The target is a coiled coil domain-containing protein from Pseudomonadota.

Target sequence: MSRREEIIARLKEQLDHLNQQIDVLEAKAQQASGEAKQQYAARIAQLKEMARPANEKLGELVAAGEDRWQKIEAETEKVYKAFVHSYNYFKSQLK

Starting nanobody, numbered sequentially along the chain: DVQLQASGGGSVQAGGSLRLSCVASQNLKINSLLGWYRQVPGSQRERVALIYNSATSYAGSVEGRFTISRDNAKNSIYLQMNNLKPEDSAVYYCRADEGGDYWGQGTQVTVSS

Structure prediction before any mutation:
């Protein structure tokens, strides 16, 4: 179990949770109308924008071999931490 | 749950080619982390190839000889194996990480000299 494999797994897990939330909101938006539907759509857009840099980093991480992984490890950790922070803030606003 | 069905294994002479297929029971999401792994008896399962969206990577021992791909219309992932060597003999497993961790049942590849 390498550190690269651990970070891939952690980032993928967080993205899965975010994507599951998008699925929930999309189902709710489908049943809603008017301002409620607009609010759901805005939250979906927010989650997708939040996910974009994390998705790009995960793709880069997958494509990297062990040599390149060592060169991008610090940047990957920054992207991961920023993503988790943003998603935790988003989740706190739902309650 | 996603169920994965692996096929395409068999016996082949060194230098030959095989194409492994893995069909999922549900549409694989764009954000699925997909891969092929292999295992010989008495060893840990070894990562062979990964694909995430369009990004791919390979174990050094197979780079240049194996190609992972996906076909969203057929809900499938593939492993094209060229220039096979005896050391490639193993049971090959497909894997999908899609909010849960799913594995195929395995398909045996045997490469003889």
């Amino acid at each position: 179990m390498s550190r690269r494999e651990e970070i891939i797994a952690r980032l993928k897990e967080q993205l899965d949770h975010l994507n599951q939330q998008i699925d929930v909101l999309e189902a709710k938006a489908q049943q809603a109308s008017g301002e409620a539907k607009q609010q759901y759509a805005a939250r979906i857009a927010q989650l997708k924008e939040m996910a974009r840099p994390a998705n790009e980093k995960l793709g880069e991480l997958v494509a990297a071999g062990e040599d390149r992984w060592q060169k991008i490890e610090a940047e990957t950790e920054k992207v991961y931490k920023a993503f988790v922070h943003s998603y935790n803030y988003f989740k706190s606003q739902l309650k | 749950d996603v169920q994965l069905q692996a096929s395409g294994g068999g016996s082949v002479q060194a230098g030959g080619s095989l194409r492994l297929s893995c069909v999922a029971s549900q549409n694989l999401k764009i954000n699925s982390l997909l891969g092929w792994y292999r295992q010989v008896p008495g060893s840990q399962r070894e990562r062979v190839a990964l694909i995430y969206n369009s990004a791919t990577s390979y174990a050094g021992s197979v780079e240049g000889r194996f190609t992972i791909s996906r076909d969203n219309a057929k809900n499938s992932i593939y492993l094209q194996m060229n220039n096979l060597k005896p050391e490639d003999s193993a049971v090959y497993y497909c894997r999908a990480d899609e909010g849960g961790d799913y594995w195929g049942q395995g398909t045996q590849v045997t490469v003889s000299s």

All structures and binding effects here come from computation, not experiment.

## Round 1

L33S/G99Y scores far below the starting design, which remains the reference. In that design, binder L33 in CDR1 rests against target K12, and the backbone of G99 in CDR3 hydrogen-bonds to target D16. The variant has no reliable docking position. Losing leucine's nonpolar surface or adding tyrosine's bulk could be responsible.

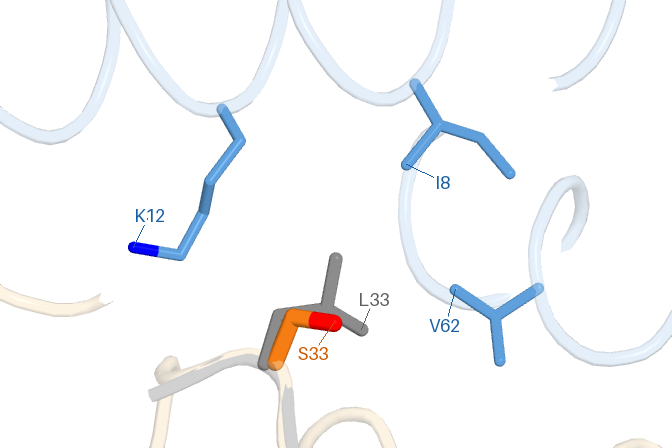
L33S laid onto the earlier design's pose near target I8, K12 and V62, with the old side chain gray, the new one orange and target residues blue. Each close-up shows one of several predicted models, with close polar atoms joined by dashes; a bond that most other predictions lack is treated as absent in the text.

## Round 2

A55G/D97W scores level with the reference and is not kept. In CDR2, glycine gives up alanine's packing on target G59 and V62, only grazing V62. In CDR3, tryptophan trades aspartate's salt bridge with target K12 for packing on A9 and K12, keeps the backbone hydrogen bond to K12, and removes a negative charge near target D16. Binder Y37 also gains contact with target E5. Gains and losses may cancel.

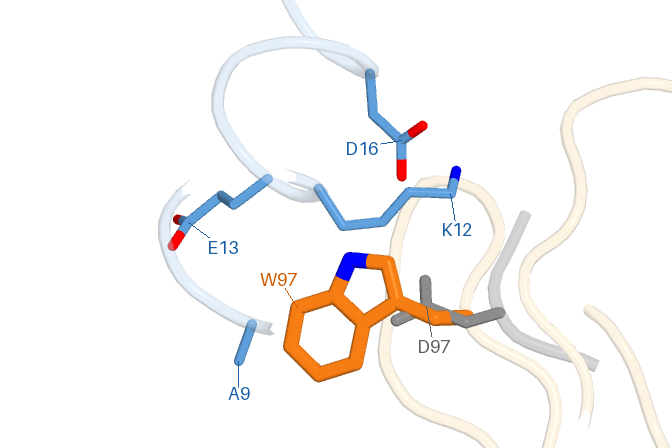
D97W with target A9, K12, E13 and D16.

## Round 3

A55L is a far poorer predicted binder and is dropped. Binder A55 fits its methyl group against target G59 and V62, whereas leucine leaves the model without a dependable pose. Glycine lets a neighbor approach the helix closely, so there is probably little room for a larger side chain.

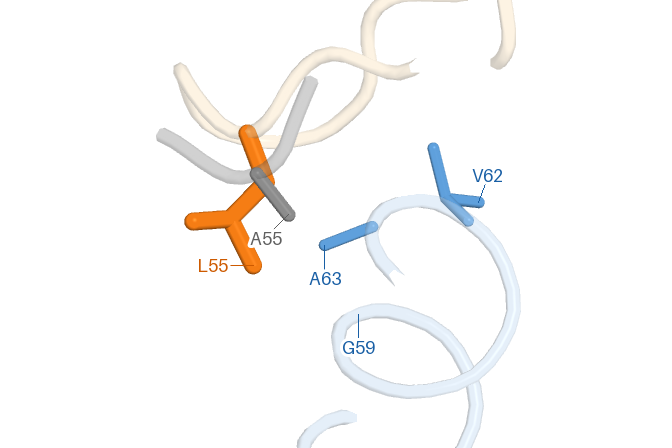
A55L with target G59, V62 and A63.

## Round 4

G99L leaves predicted affinity about unchanged, and the reference stands. Leucine retains the backbone hydrogen bond to target D16 and adds packing on D16 and Q20. These polar partners may offer little reward for hydrophobic contact.

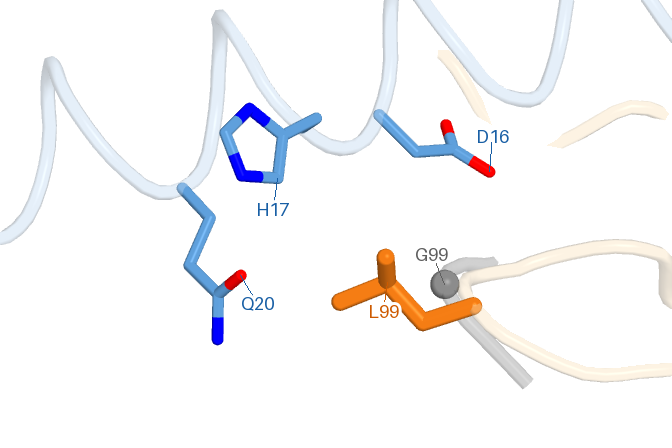
G99L with target D16, H17 and Q20.

## Round 5

Y52N/G99I is expected to reduce affinity sharply and is discarded. No convincing complex forms in the model. Binder Y52 in CDR2 normally packs on target K12, L58 and V62 and hydrogen-bonds to target N55, a reach that asparagine cannot match. Since position 99 has already accepted leucine, the lost ring is the likelier cause.

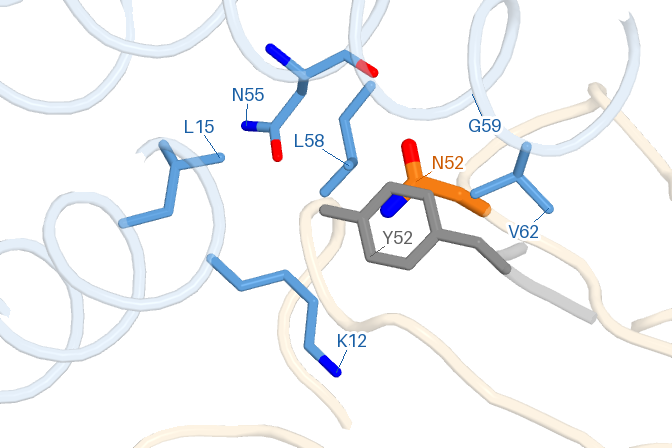
Y52N with target K12, L15, N55, L58, G59 and V62.

## Round 6

A55M/G99T scores far below the reference and is not retained. With the pose uncertain, neither mutation's contacts can be read. Methionine, like leucine, may crowd the space that binder A55 fills beside target G59 and V62, although threonine at 99 could contribute.

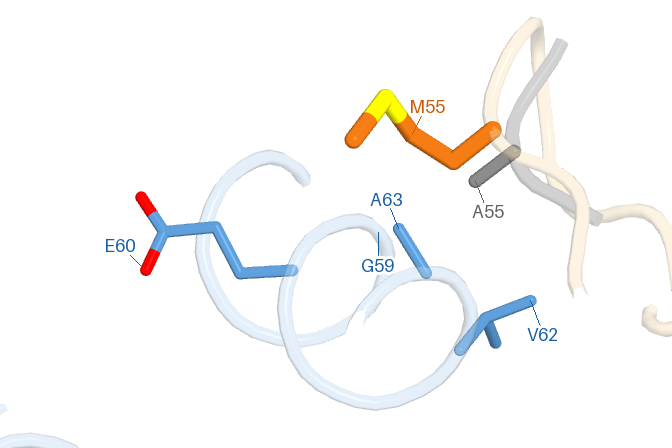
A55M with target G59, E60, V62 and A63.

## Round 7

N53G/G99I is a comparable predicted binder, so the reference is unchanged. Binder position 53 in CDR2 has no consistent target contact with either residue. I99 packs on target D16 and Q20, though the backbone hydrogen bond is no longer seen. Its tolerance here strengthens the suspicion against Y52N in round 5.

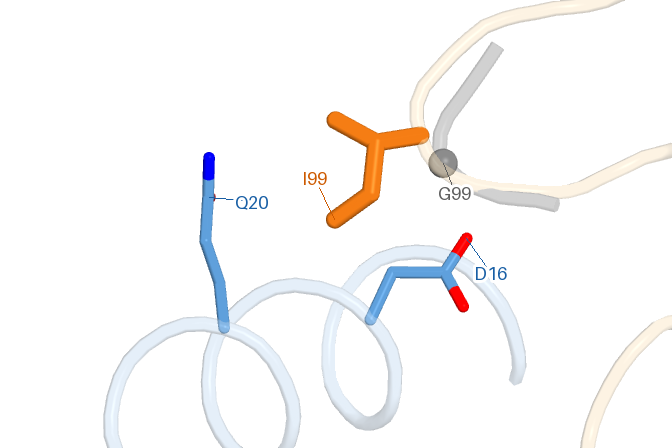
G99I with target D16 and Q20.

## Round 8

L33F/G99P scores below the reference and is set aside. The model cannot place this variant with confidence. Phenylalanine may be too large for leucine's place against target K12, while proline restricts CDR3 and lacks the backbone NH that could bond to target D16. Either could explain the result.

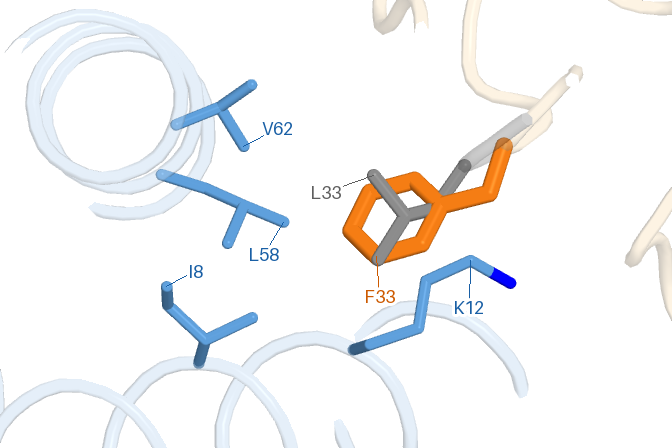
L33F with target I8, K12, L58 and V62.

## Round 9

S32N is expected to leave affinity much the same and is not adopted. Serine and asparagine at this CDR1 position both merely brush target K12, so the exchange alters little.

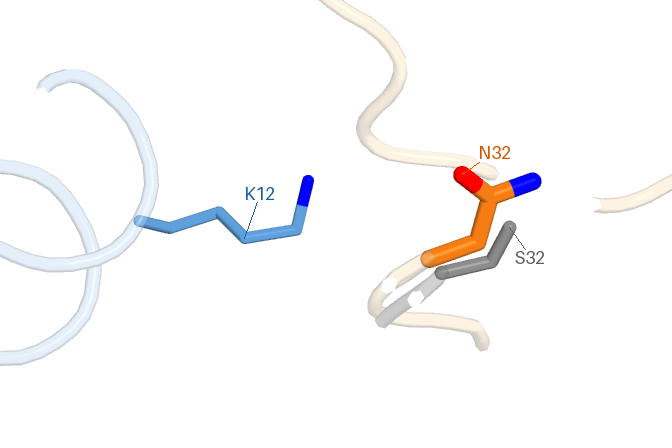
S32N with target K12.

## Round 10

L50I/D97S scores on a par with the reference, which stays. In CDR2, I50 packs on target V62 where leucine made only glancing contact, and binder S57 also settles against V62. S97 keeps the backbone hydrogen bond to target K12 but loses both the salt bridge and the repulsion from target D16. The salt bridge appears dispensable, at least in this pairing.

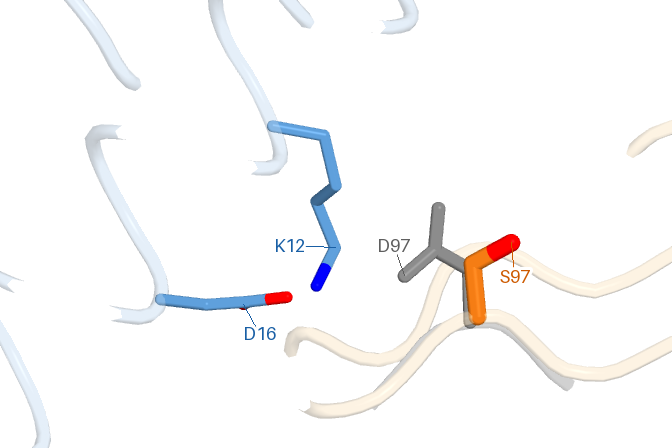
D97S with target K12 and D16.

## Round 11

T56S is an equivalent predicted binder and is not carried forward. Both residues at this CDR2 position only skim target V62 and A63, so threonine's methyl group seems to add little.

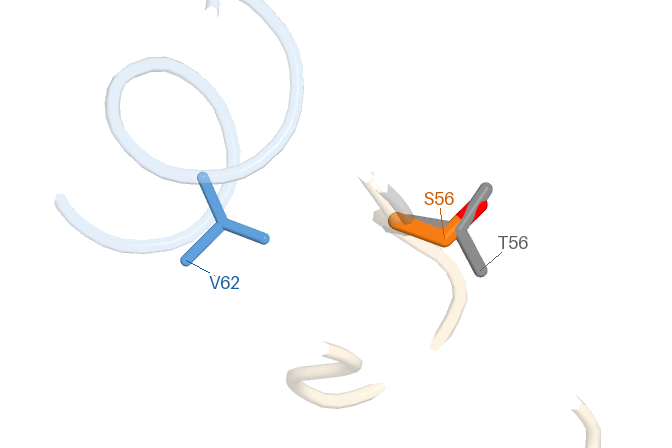
T56S with target V62.

## Round 12

T56I/E98Q scores above the reference and replaces it. The contacts do not explain the gain: binder position 56 still only skims target V62 and A63, and position 98 in CDR3 remains marginal to target K12 and D16. Removing a negative charge near D16 might help, but the two mutations are not separated.

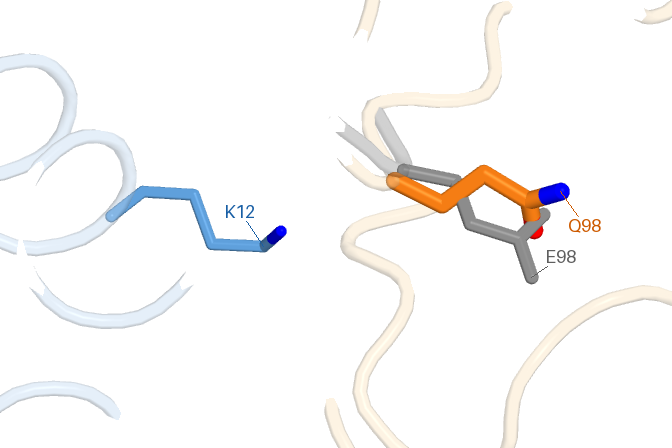
E98Q with target K12.

## Round 13

L33Y/D97S is a much poorer predicted binder than the new reference and is dropped. No trustworthy pose emerges. D97S was tolerated in round 10, which points toward the replacement of binder L33 beside target K12. Serine, phenylalanine and tyrosine there have all accompanied a lost pose, though always with a second mutation.

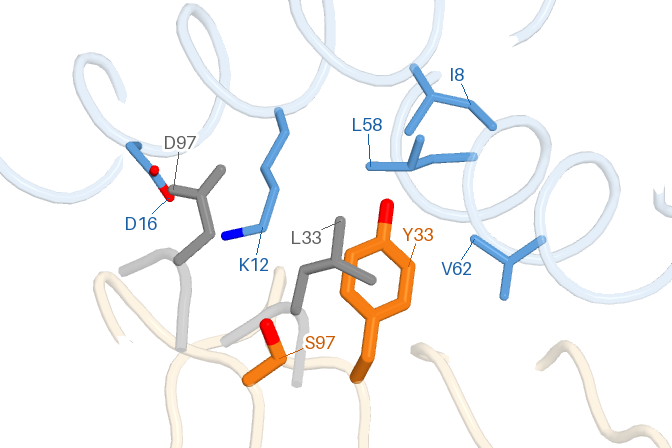
L33Y/D97S with target I8, K12, D16, L58 and V62.

## Round 14

D97I is expected to enhance affinity greatly and joins the reference. Isoleucine keeps the backbone hydrogen bond to target K12 and packs on A9 and K12, giving up the salt bridge along with the repulsion from target D16. Elsewhere, binder L33 gains packing on target L58, and framework Y37 packs on target M1 and hydrogen-bonds to E5.

A compact hydrophobic residue plausibly suits alanine's methyl group and lysine's hydrocarbon stem. Charge removal alone seems insufficient, since serine and tryptophan brought no net gain, albeit alongside other mutations. Serine lacks the packing, and tryptophan may fit less well or have been offset by A55G.

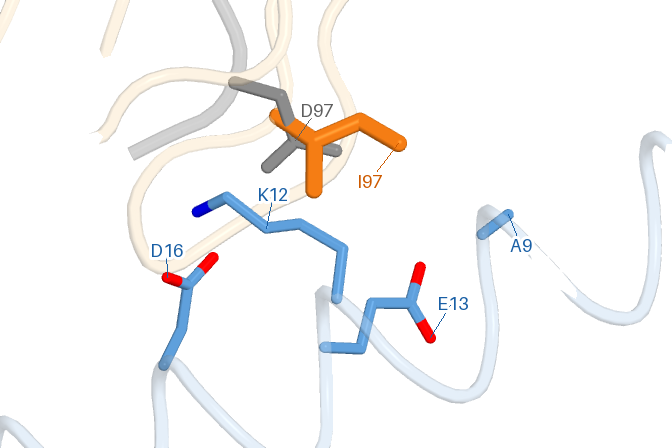
D97I with target A9, K12, E13 and D16.

## Round 15

N31D/G99L scores about the same as the reference and is not kept. D31 in CDR1 preserves asparagine's backbone hydrogen bond to target K12 but brings a negative charge near target D16. L99 again packs on D16 and Q20 while keeping its backbone bond. Binder Y52 adds packing on target N55, and binder R95 forms a salt bridge with target E5, without net benefit.

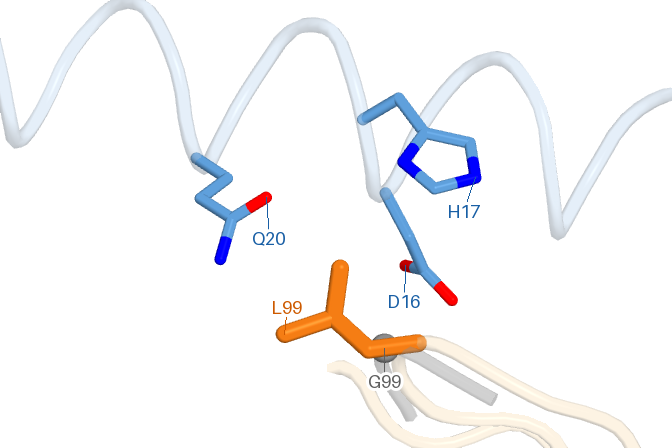
G99L with target D16, H17 and Q20.

## Round 16

N31D/S57G is a better predicted binder and becomes the reference. D31 again holds the backbone bond to target K12 and sits near D16. In CDR2, glycine surrenders serine's hydrogen bond to the backbone of target V62 and its packing on A63, and binder Y37 stops packing on target E5. These losses do not explain an improvement. N31D brought no gain with G99L, so glycine's small size or flexibility may matter, but S57G is not tested alone.

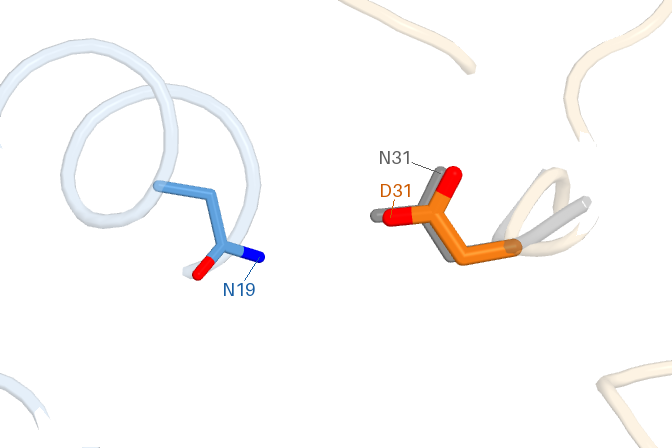
N31D with target N19.

## Round 17

I97D/Q98E is expected to reduce affinity, so both reversions are rejected. D97 keeps the backbone bond to target K12 but loses the packing on A9 and K12, and puts negative charge near target D16 without recovering the salt bridge. Binder L33 loses target L58, and Y37 loses its packing on M1 and bond to E5. Binder D31 gains a hydrogen bond to target N19, while position 98 stays peripheral. The pattern largely mirrors round 14, supporting the value of I97.

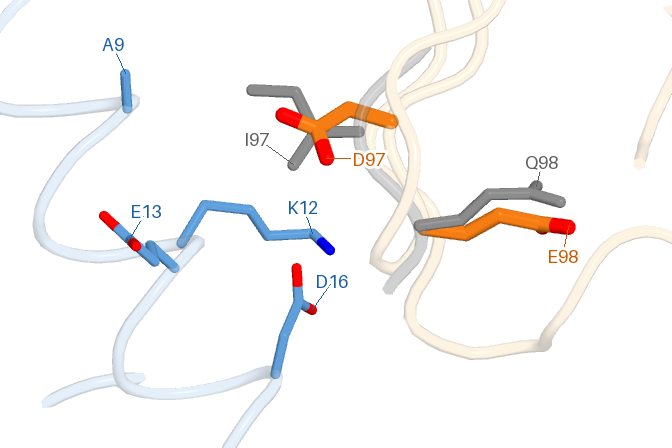
I97D/Q98E with target A9, K12, E13 and D16.

## Round 18

G57S/Q98E scores below the reference, which is retained. Binder S57 recovers its hydrogen bond to the backbone of target V62 and its packing on A63, while E98 has only faint contact with target K12 and D16. The restored contacts do not account for a decline. Both poorer variants carrying Q98E fit a cost for negative charge there, but neither isolates it.

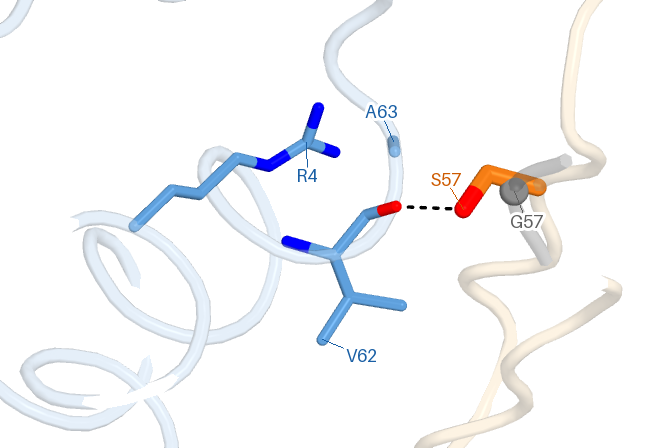
G57S with target R4, V62 and A63.

## Final design and what the target favors

The best design comes from round 16 and carries N31D/T56I/S57G/D97I/E98Q. It scores far above the start, with a confidently predicted interface.

Final sequence: DVQLQASGGGSVQAGGSLRLSCVASQNLKIDSLLGWYRQVPGSQRERVALIYNSAIGYAGSVEGRFTISRDNAKNSIYLQMNNLKPEDSAVYYCRAIQGGDYWGQGTQVTVSS

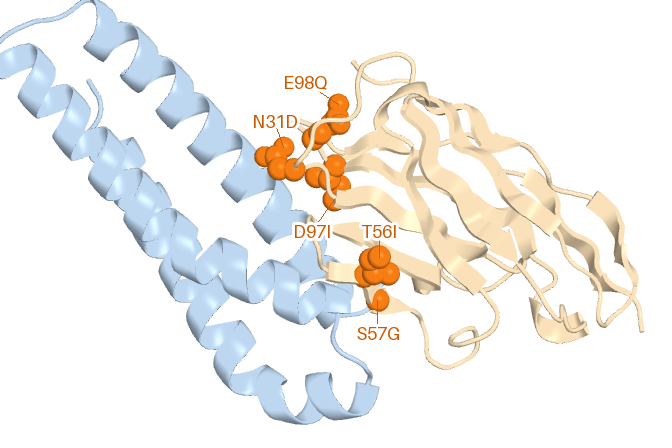
The whole final complex, with the target pale blue, the binder pale orange and side chains that differ from the start as orange spheres.

The predictions favor nonpolar packing around target K12 and the neighboring helical surface. The clearest preference is isoleucine at binder position 97, against target A9 and K12. Binder L33 supplies an aliphatic side chain for K12 and L58, Y52 spans K12, L58 and V62 while hydrogen-bonding to target N55, and L50 covers I8 and V62. Binder position 55 favors a small residue such as alanine against target G59 and V62.

Backbone hydrogen bonds link binder positions 31 and 97 to target K12, and 99 to D16. The framework holds the target's N-terminal end: binder Y37, Q44 and W103 contact M1, while Y37 hydrogen-bonds to E5 and R47 forms a salt bridge with it.

The predictions argue against enlarging binder A55 and, less directly, against replacing L33 or Y52. Extra packing at 99 brings no evident gain. Uncharged residues are favored at 97 and possibly 98, near target D16, although D31 shows that a nearby negative charge can be tolerated. D31, I56, G57 and Q98 are worth keeping as a set, with their individual contributions unresolved.